# Side-chain replacements in a minibinder against a Barwin domain-containing protein

The target is a Barwin domain-containing protein from Xylariales.

Target sequence: MFSLTKIVAAVGLVATSAVAFTGDLTHYDAGLGACGWTNTASDMIVALAIAQYGTDANPNNAAVCGKQIAINYNGKTVVAEVVDKCWGCASGDIDVSNAVFSQLTDLGVGRVQVTWDFI

Starting binder: DQQKQKEYEYQKELIEKMKKIFKELQEQFKQYNYDEFAKYLLRQYQQMLRRMSSHPPNIEELEEPEKNYEDLKYIIEKELKKLKKQQ

Backbone model:
């Protein structure tokens, strides 16, 4: 019988098909987010597209709230906490604080393609 | 050329439409004592408008954001109707 460890390993293998998202990285003005917390531009935070955030009627209840993602760009990796929903994002796109964006590239670039995944 | 010009004009018109609707929604909400959920919804609309205005995606990538815009607008209008009935 398939054990919990084997189930986790099997899910891990299936998760390789969802291992990395590819999408555009942009930056946004931090404040009160969909998870119900208030953040600032210096916090290491991210807003996810609706496809990844979910559609619970109370957005505070999203399972992704507080989870971390690793964002990869040009050999750099930055970690951010999910705090918000991005209505202007296509699936796989992420919208981050200035603190996150500026660690990966110059704020003036505005939009770059990245890969990312939940950690 | 003409295809790219039509796409640029479409994006510009969409953004101007969104700006006008946001201003109208803000004005309507000022007439009511609206709650934190309404404030959250208006902020989400404003952030979407800012993102599309500052660094718009290519026209081929607009379909999903455009659907989300319509969904958000519907939710905001529904909240406004609810506030009007509570008046």
């Amino acid at each position: 019988m398939f054990s919990l460890t084997k189930i986790v390993a099997a899910v891990g293998l299936v998760a390789t098909s969802a291992v990395a998202f590819t999408g555009d990285l942009t930056h946004y003005d931090a404040g009160l987010g969909a998870c119900g917390w208030t953040n600032t531009a210096s916090d290491m935070i991210v807003a996810l597209a609706i496809a990844q955030y979910g559609t619970d009627a109370n957005p505070n209840n999203a399972a992704v709230c507080g989870k971390q993602i690793a964002i990869n760009y040009n050999g750099k990796t930055v970690v951010a906490e999910v705090v918000d929903k991005c209505w202007g994002c296509a699936s796989g796109d992420i919208d981050v604080s200035n603190a996150v964006f500026s660690q990966l590239t110059d704020l003036g670039v505005g939009r770059v393609q990245v890969t990312w995944d939940f950690i | 050329d003409q295809q790219k010009q039509k796409e640029y004009e479409y994006q510009k018109e969409l953004i101007e439409k969104m700006k006008k609707i946001f201003k109208e929604l803000q004005e309507q909400f000022k007439q009511y004592n609206y709650d934190e959920f309404a404030k959250y919804l208006l902020r989400q609309y404003q952030q979407m408008l800012r993102r599309m205005s500052s660094h718009p995606p290519n026209i081929e990538e607009l379909e999903e954001p455009e659907k989300n815009y319509e969904d958000l607008k519907y939710i905001i209008e529904k909240e406004l109707k609810k506030l009007k009935k509570q008046q």

All structures and outcomes here are computed, and none has been checked by experiment.

## Step 1: E13→K

Binder E13, in the first helix, has no steady contact with the target. Is the K13 variant predicted to outperform the starting design, our first reference?

Result: No, they are predicted to perform alike. K13 makes no steady contact either, which probably explains why reversing the charge matters so little. The reference stays.

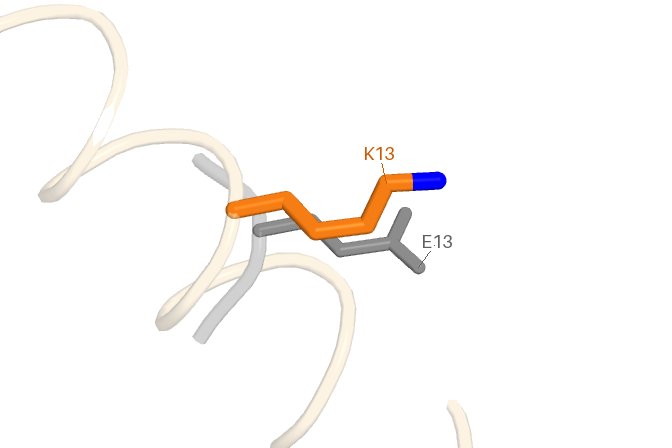
E13→K, with no target residue near enough to draw; close-ups show old side chains in gray, new ones in orange and target residues in blue. These views use one predicted model apiece and draw its polar contacts as dashes; the text goes by what most predictions agree on, which may be fewer bonds.

## Step 2: Y40→W and Q47→H

In the binder's second helix, Y40 rests against target G33, A34 and P59, while Q47 lies on target Y28 and hydrogen-bonds to the backbone of D29. How would these replacements change the modelled interaction?

Result: They would weaken it greatly, and the reference stays. The variant has no reliable placement on the target. The larger tryptophan may not fit, or histidine may miss glutamine's hydrogen bond, but the effects cannot be separated.

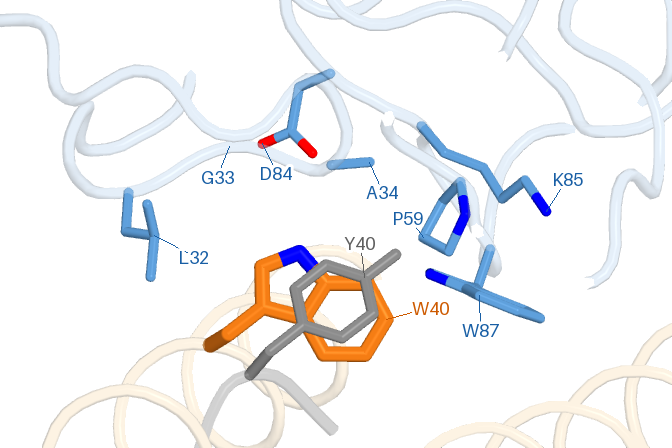
Y40→W beside target L32, G33, A34 and P59.

## Step 3: Y40→E and E61→F

Binder Y40 covers target G33, A34 and P59, and E61, in the third helix, sits near the like-charged target D24. Is this variant predicted to bind more tightly than the reference?

Result: No, far less tightly, so it is dropped. Its position on the target is uncertain. Trading an aromatic ring for a charge at position 40 could cost packing, though F61 may also contribute.

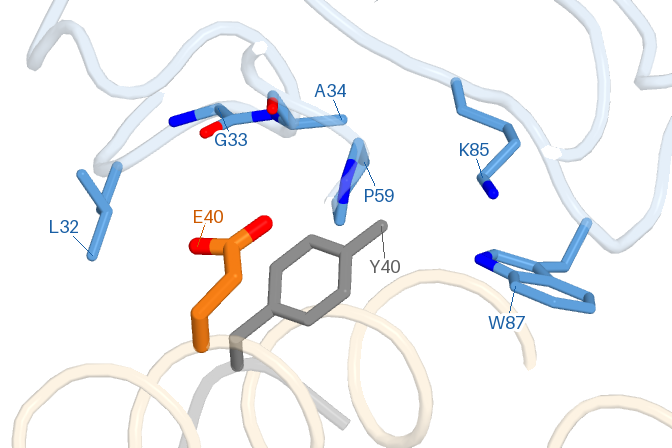
Y40→E beside target L32, G33, A34 and P59.

## Step 4: R43→P and E64→K

Binder R43, in the second helix, touches target L32 and hydrogen-bonds to its backbone. E64, in the third, lies against target A90 and S91 and hydrogen-bonds to the S91 backbone. Should this variant outperform the reference in prediction?

Result: No, it is predicted to underperform badly and is discarded. No dependable complex emerges. Proline tends to disrupt helices, making it a plausible cause, but K64 is not tested alone.

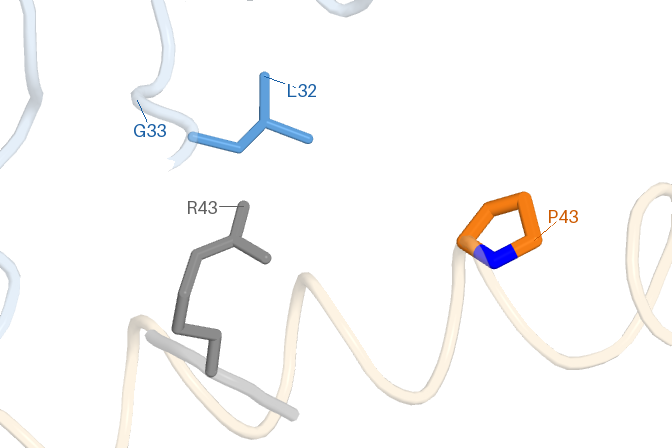
R43→P near target L32 and G33, with the variant laid onto the earlier design's pose.

## Step 5: R51→L and E61→K

Binder R51, in the second helix, lies on target G88 and C89, hydrogen-bonds to T26 and the G88 backbone, and forms a salt bridge with D93. It is also close to the positive target R111, while binder E61 is close to the negative target D24. What would these replacements do to the predicted interaction?

Result: They would strengthen it greatly, and this variant becomes the reference. L51 nestles against target T26, G88 and C89. K61 forms salt bridges with target D24 and D93 and touches A90, although it too is near R111. Lysine appears to take over the pairing with D93 while leucine supplies uncharged packing, but neither can claim the gain alone.

Nearby, binder R50 switches its salt bridge from target D29 to D95, and binder S54 gains a hydrogen bond to target R111.

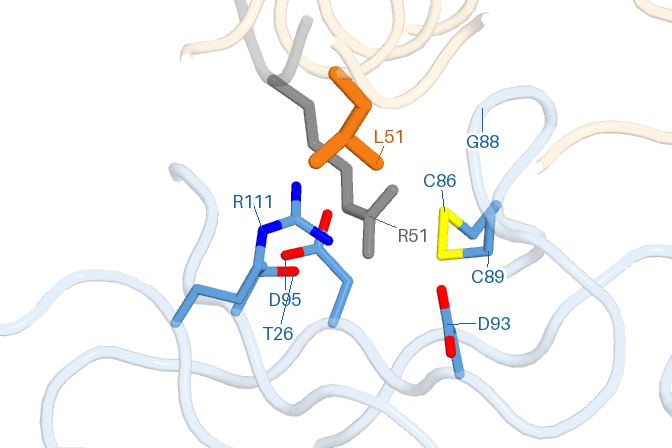
R51→L among target T26, G88, C89, D93 and R111.

## Step 6: Q47→I

In the new reference, binder Q47 rests on target Y28. Is the I47 variant expected to bind more tightly?

Result: No, less tightly, and Q47 stays. Isoleucine only grazes target Y28, D29 and D95. A branched, nonpolar side chain probably suits this polar patch poorly.

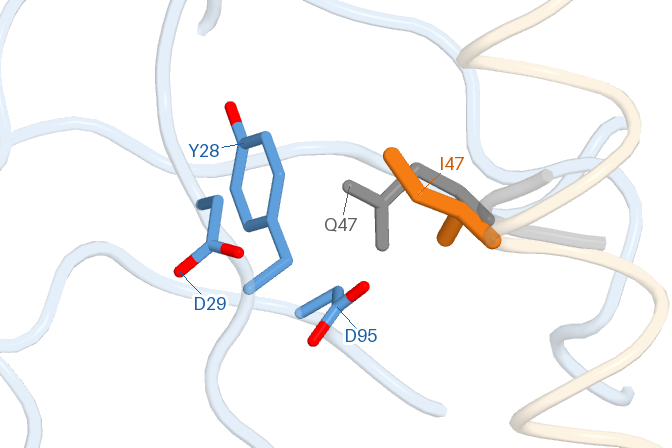
Q47→I near target Y28, D29 and D95.

## Step 7: Y40→V

Binder Y40 now lies across target L32, G33 and A34. Does the V40 variant outperform the reference in predicted binding?

Result: No, it underperforms by a wide margin, so Y40 is kept. Valine still touches target L32 and G33 but loses A34. Together with the earlier paired replacements, this suggests that the site favors tyrosine's particular size and shape.

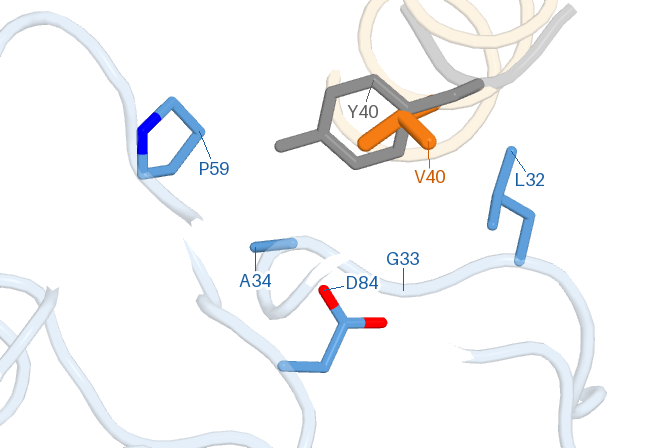
Y40→V beside target L32, G33 and A34.

## Step 8: L62→F

Binder L62, in the third helix, sits against target G88, C89 and A90 in the reference. How would phenylalanine alter the computed interaction?

Result: It would weaken it sharply, and L62 stays. The variant cannot be placed on the target with confidence. The rigid ring may be too bulky so close to the target's backbone.

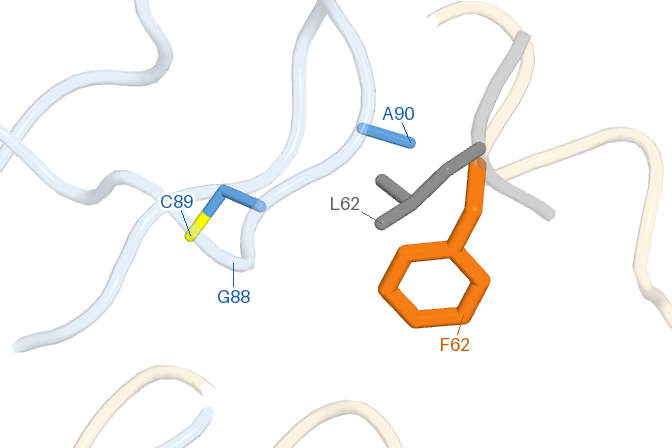
L62→F beside target G88, C89 and A90.

## Step 9: P65→L

Binder P65, also in the third helix, makes no steady target contact in the reference. Is the L65 variant predicted to bind more tightly?

Result: Yes, more tightly, and it becomes the reference. Leucine reaches target G88 and C89. It likely helps by covering this loop, and it may also steady the helix by restoring the backbone NH that proline lacks.

Binder E64 regains its contacts with target A90 and S91, and the L51 backbone hydrogen-bonds to target R111. Binder Q44 and N58 lose hydrogen bonds to the target.

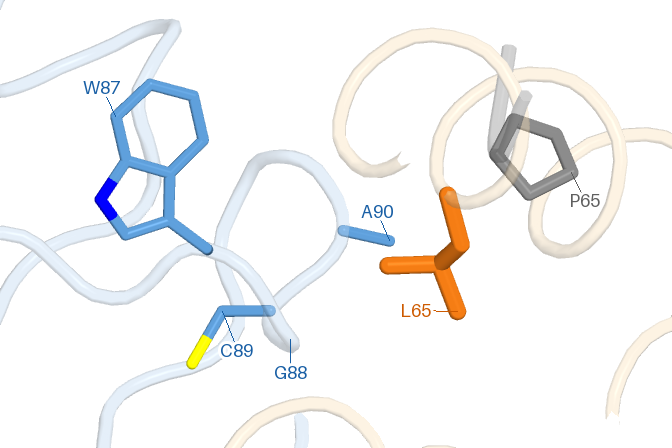
P65→L against target W87, G88, C89 and A90.

## Step 10: L72→M

Farther along the third helix, binder L72 leans on target W87. Is the M72 variant expected to outperform the reference?

Result: No, it is expected to do far worse, and L72 remains. Methionine touches W87 too, so the contacts do not explain the drop.

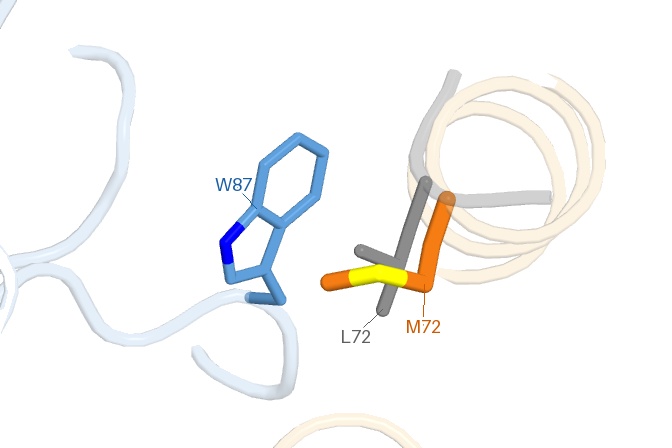
L72→M next to target W87.

## Step 11: Q47→Y and L51→Y

In this reference, binder Q47 hydrogen-bonds to the backbone of target D29. Binder L51 touches target T26 and G88, and its backbone bonds to R111. How would tyrosines here change the predicted interaction?

Result: They would weaken it greatly, so neither is kept. Y47 retains the D29 bond and lies on target Y28. Y51 meets target G88 and C89 and hydrogen-bonds to D93, but loses T26 and R111. The rings may crowd the interface, though either could be responsible.

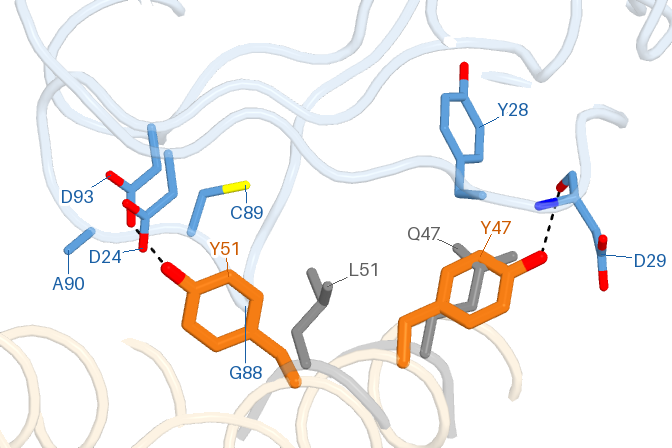
L51→Y and Q47→Y near target Y28, D29, G88, C89 and D93.

## Step 12: Q44→N and H55→F

Binder Q44, in the second helix, touches target W87, and H55, in the following loop, touches target R111. Is this variant modelled to bind more tightly than the reference?

Result: No, about as tightly, and the reference stands. N44 keeps the W87 contact and F55 spans target G110 and R111, while binder L51 loses its backbone bond to R111. Both positions may be tolerant, or the effects may cancel.

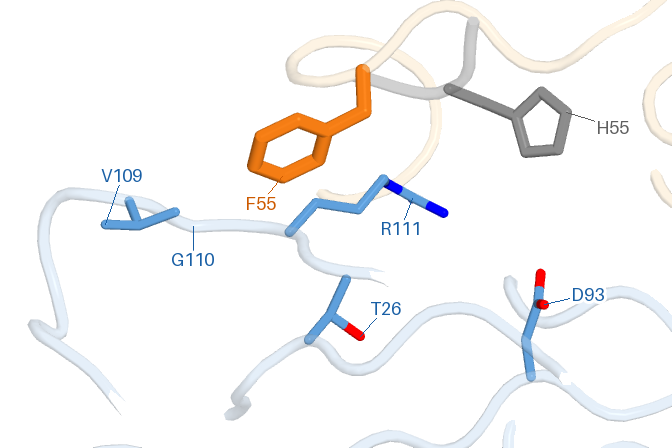
H55→F near target V109, G110 and R111.

## Step 13: Q47→E

Binder Q47 hydrogen-bonds to the backbone of target D29. Does the E47 variant outperform the reference in predicted binding?

Result: Yes, it outperforms and becomes the reference. The contacts do not account for this: E47 gives up the hydrogen bond and sits near the like-charged target D95, and binder R50 loses its salt bridge to D95.

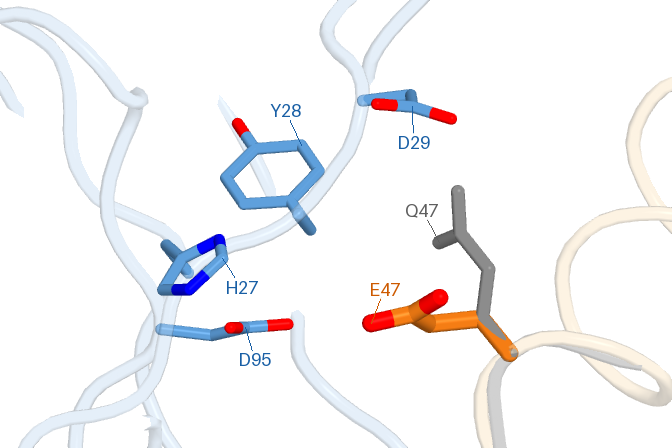
Q47→E near target H27, Y28, D29 and D95.

## Step 14: L14→F and K39→D

Neither binder L14, in the first helix, nor K39, in the second, steadily touches the target. What would replacing them do to the modelled interaction?

Result: It would weaken it severely, and the reference is unchanged. No trustworthy bound arrangement appears. The binder's own fold may suffer, since phenylalanine adds bulk and aspartate is a poor helix former.

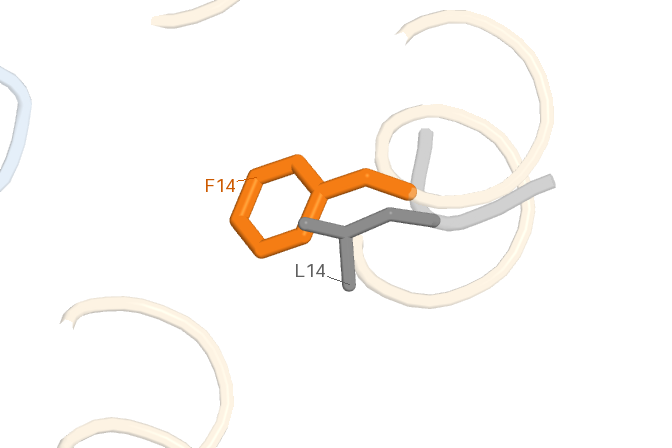
L14→F, with the variant laid onto the earlier design's pose and no target residue near enough to draw.

## Step 15: R50→M and L51→F

Binder R50, in the second helix, now hydrogen-bonds to the backbone of target H27. Binder L51 touches target T26 and G88, with its backbone bonded to R111. Is this variant predicted to bind more tightly than the reference?

Result: No, much less tightly, and it is set aside. M50 makes no steady contact, and F51 keeps T26 and G88 but loses the R111 bond. Binder S54 also lets go of target R111, and binder M48 of target G88. Losing arginine's hydrogen bond, adding a ring at 51, or both could be the cause.

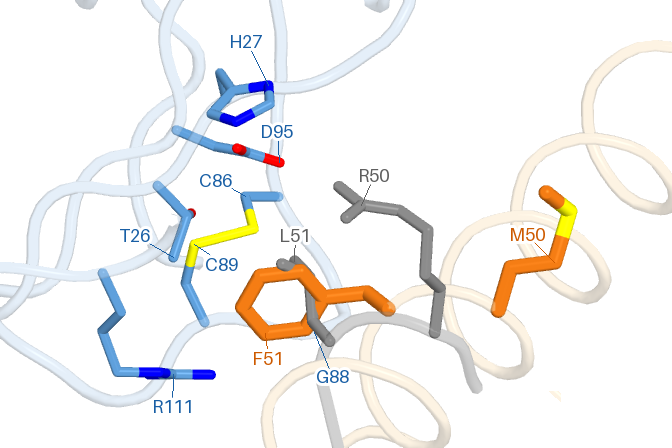
L51→F and R50→M near target T26, H27, G88 and R111.

## Step 16: E64→Y and N68→M

In the third helix, binder E64 touches target A90 and S91, and N68 touches target W87. They hydrogen-bond to the backbones of S91 and W87, respectively. Is this variant predicted to outperform the reference?

Result: No, it falls far behind, and the reference holds. Its placement is unreliable. The backbone hydrogen bonds may be lost, but neither replacement is tested separately.

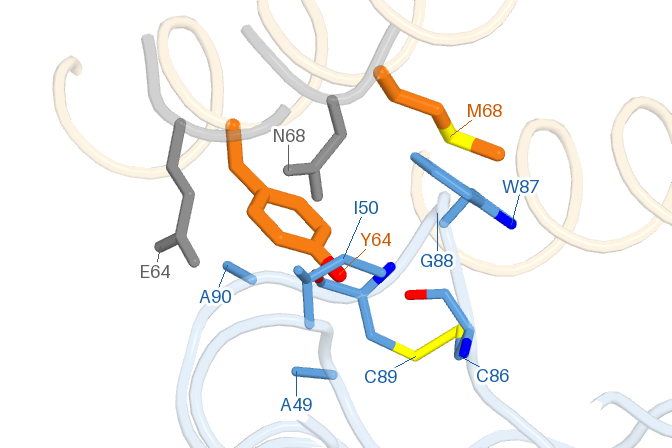
E64→Y and N68→M near target I50, W87 and A90, with the variant laid onto the earlier design's pose.

## The final design

The best design is the one from step 13, carrying Q47→E, R51→L, E61→K and P65→L. It is predicted to bind far better than the starting design, with a confidently modelled interface.

Final binder: DQQKQKEYEYQKELIEKMKKIFKELQEQFKQYNYDEFAKYLLRQYQEMLRLMSSHPPNIEKLEELEKNYEDLKYIIEKELKKLKKQQ

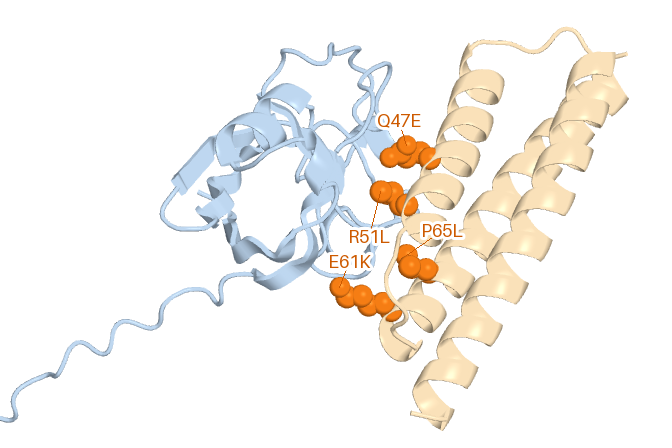
The whole final complex, with the target pale blue, the binder pale orange and side chains that differ from the start as orange spheres.

## What this target wants

The predictions favor nonpolar cover over the target loop from W87 to A90. Binder M48, L72 and I75 meet target W87, while L51 and L65 lie against G88. Leucine is preferred to proline at 65, to methionine at 72 and to phenylalanine at 62, although L62 has no steady contact in the final model.

Around that patch, the favored design uses polar side chains. Binder K61, introduced together with L51, pairs with target D24 and D93. Binder R50, E64 and N68 hydrogen-bond to the target backbone, and S54 to target R111. Binder Y40 covers target L32 and G33 and hydrogen-bonds to A34 and D84. At binder position 47, glutamate is favored over glutamine for unclear reasons, and isoleucine is disfavored.

The predictions argue against replacing Y40 and, on evidence from paired replacements only, against aromatic rings at 51, proline at 43, or changing E64 and N68 together. Even positions away from the target call for care, as the L14→F and K39→D pair suggests.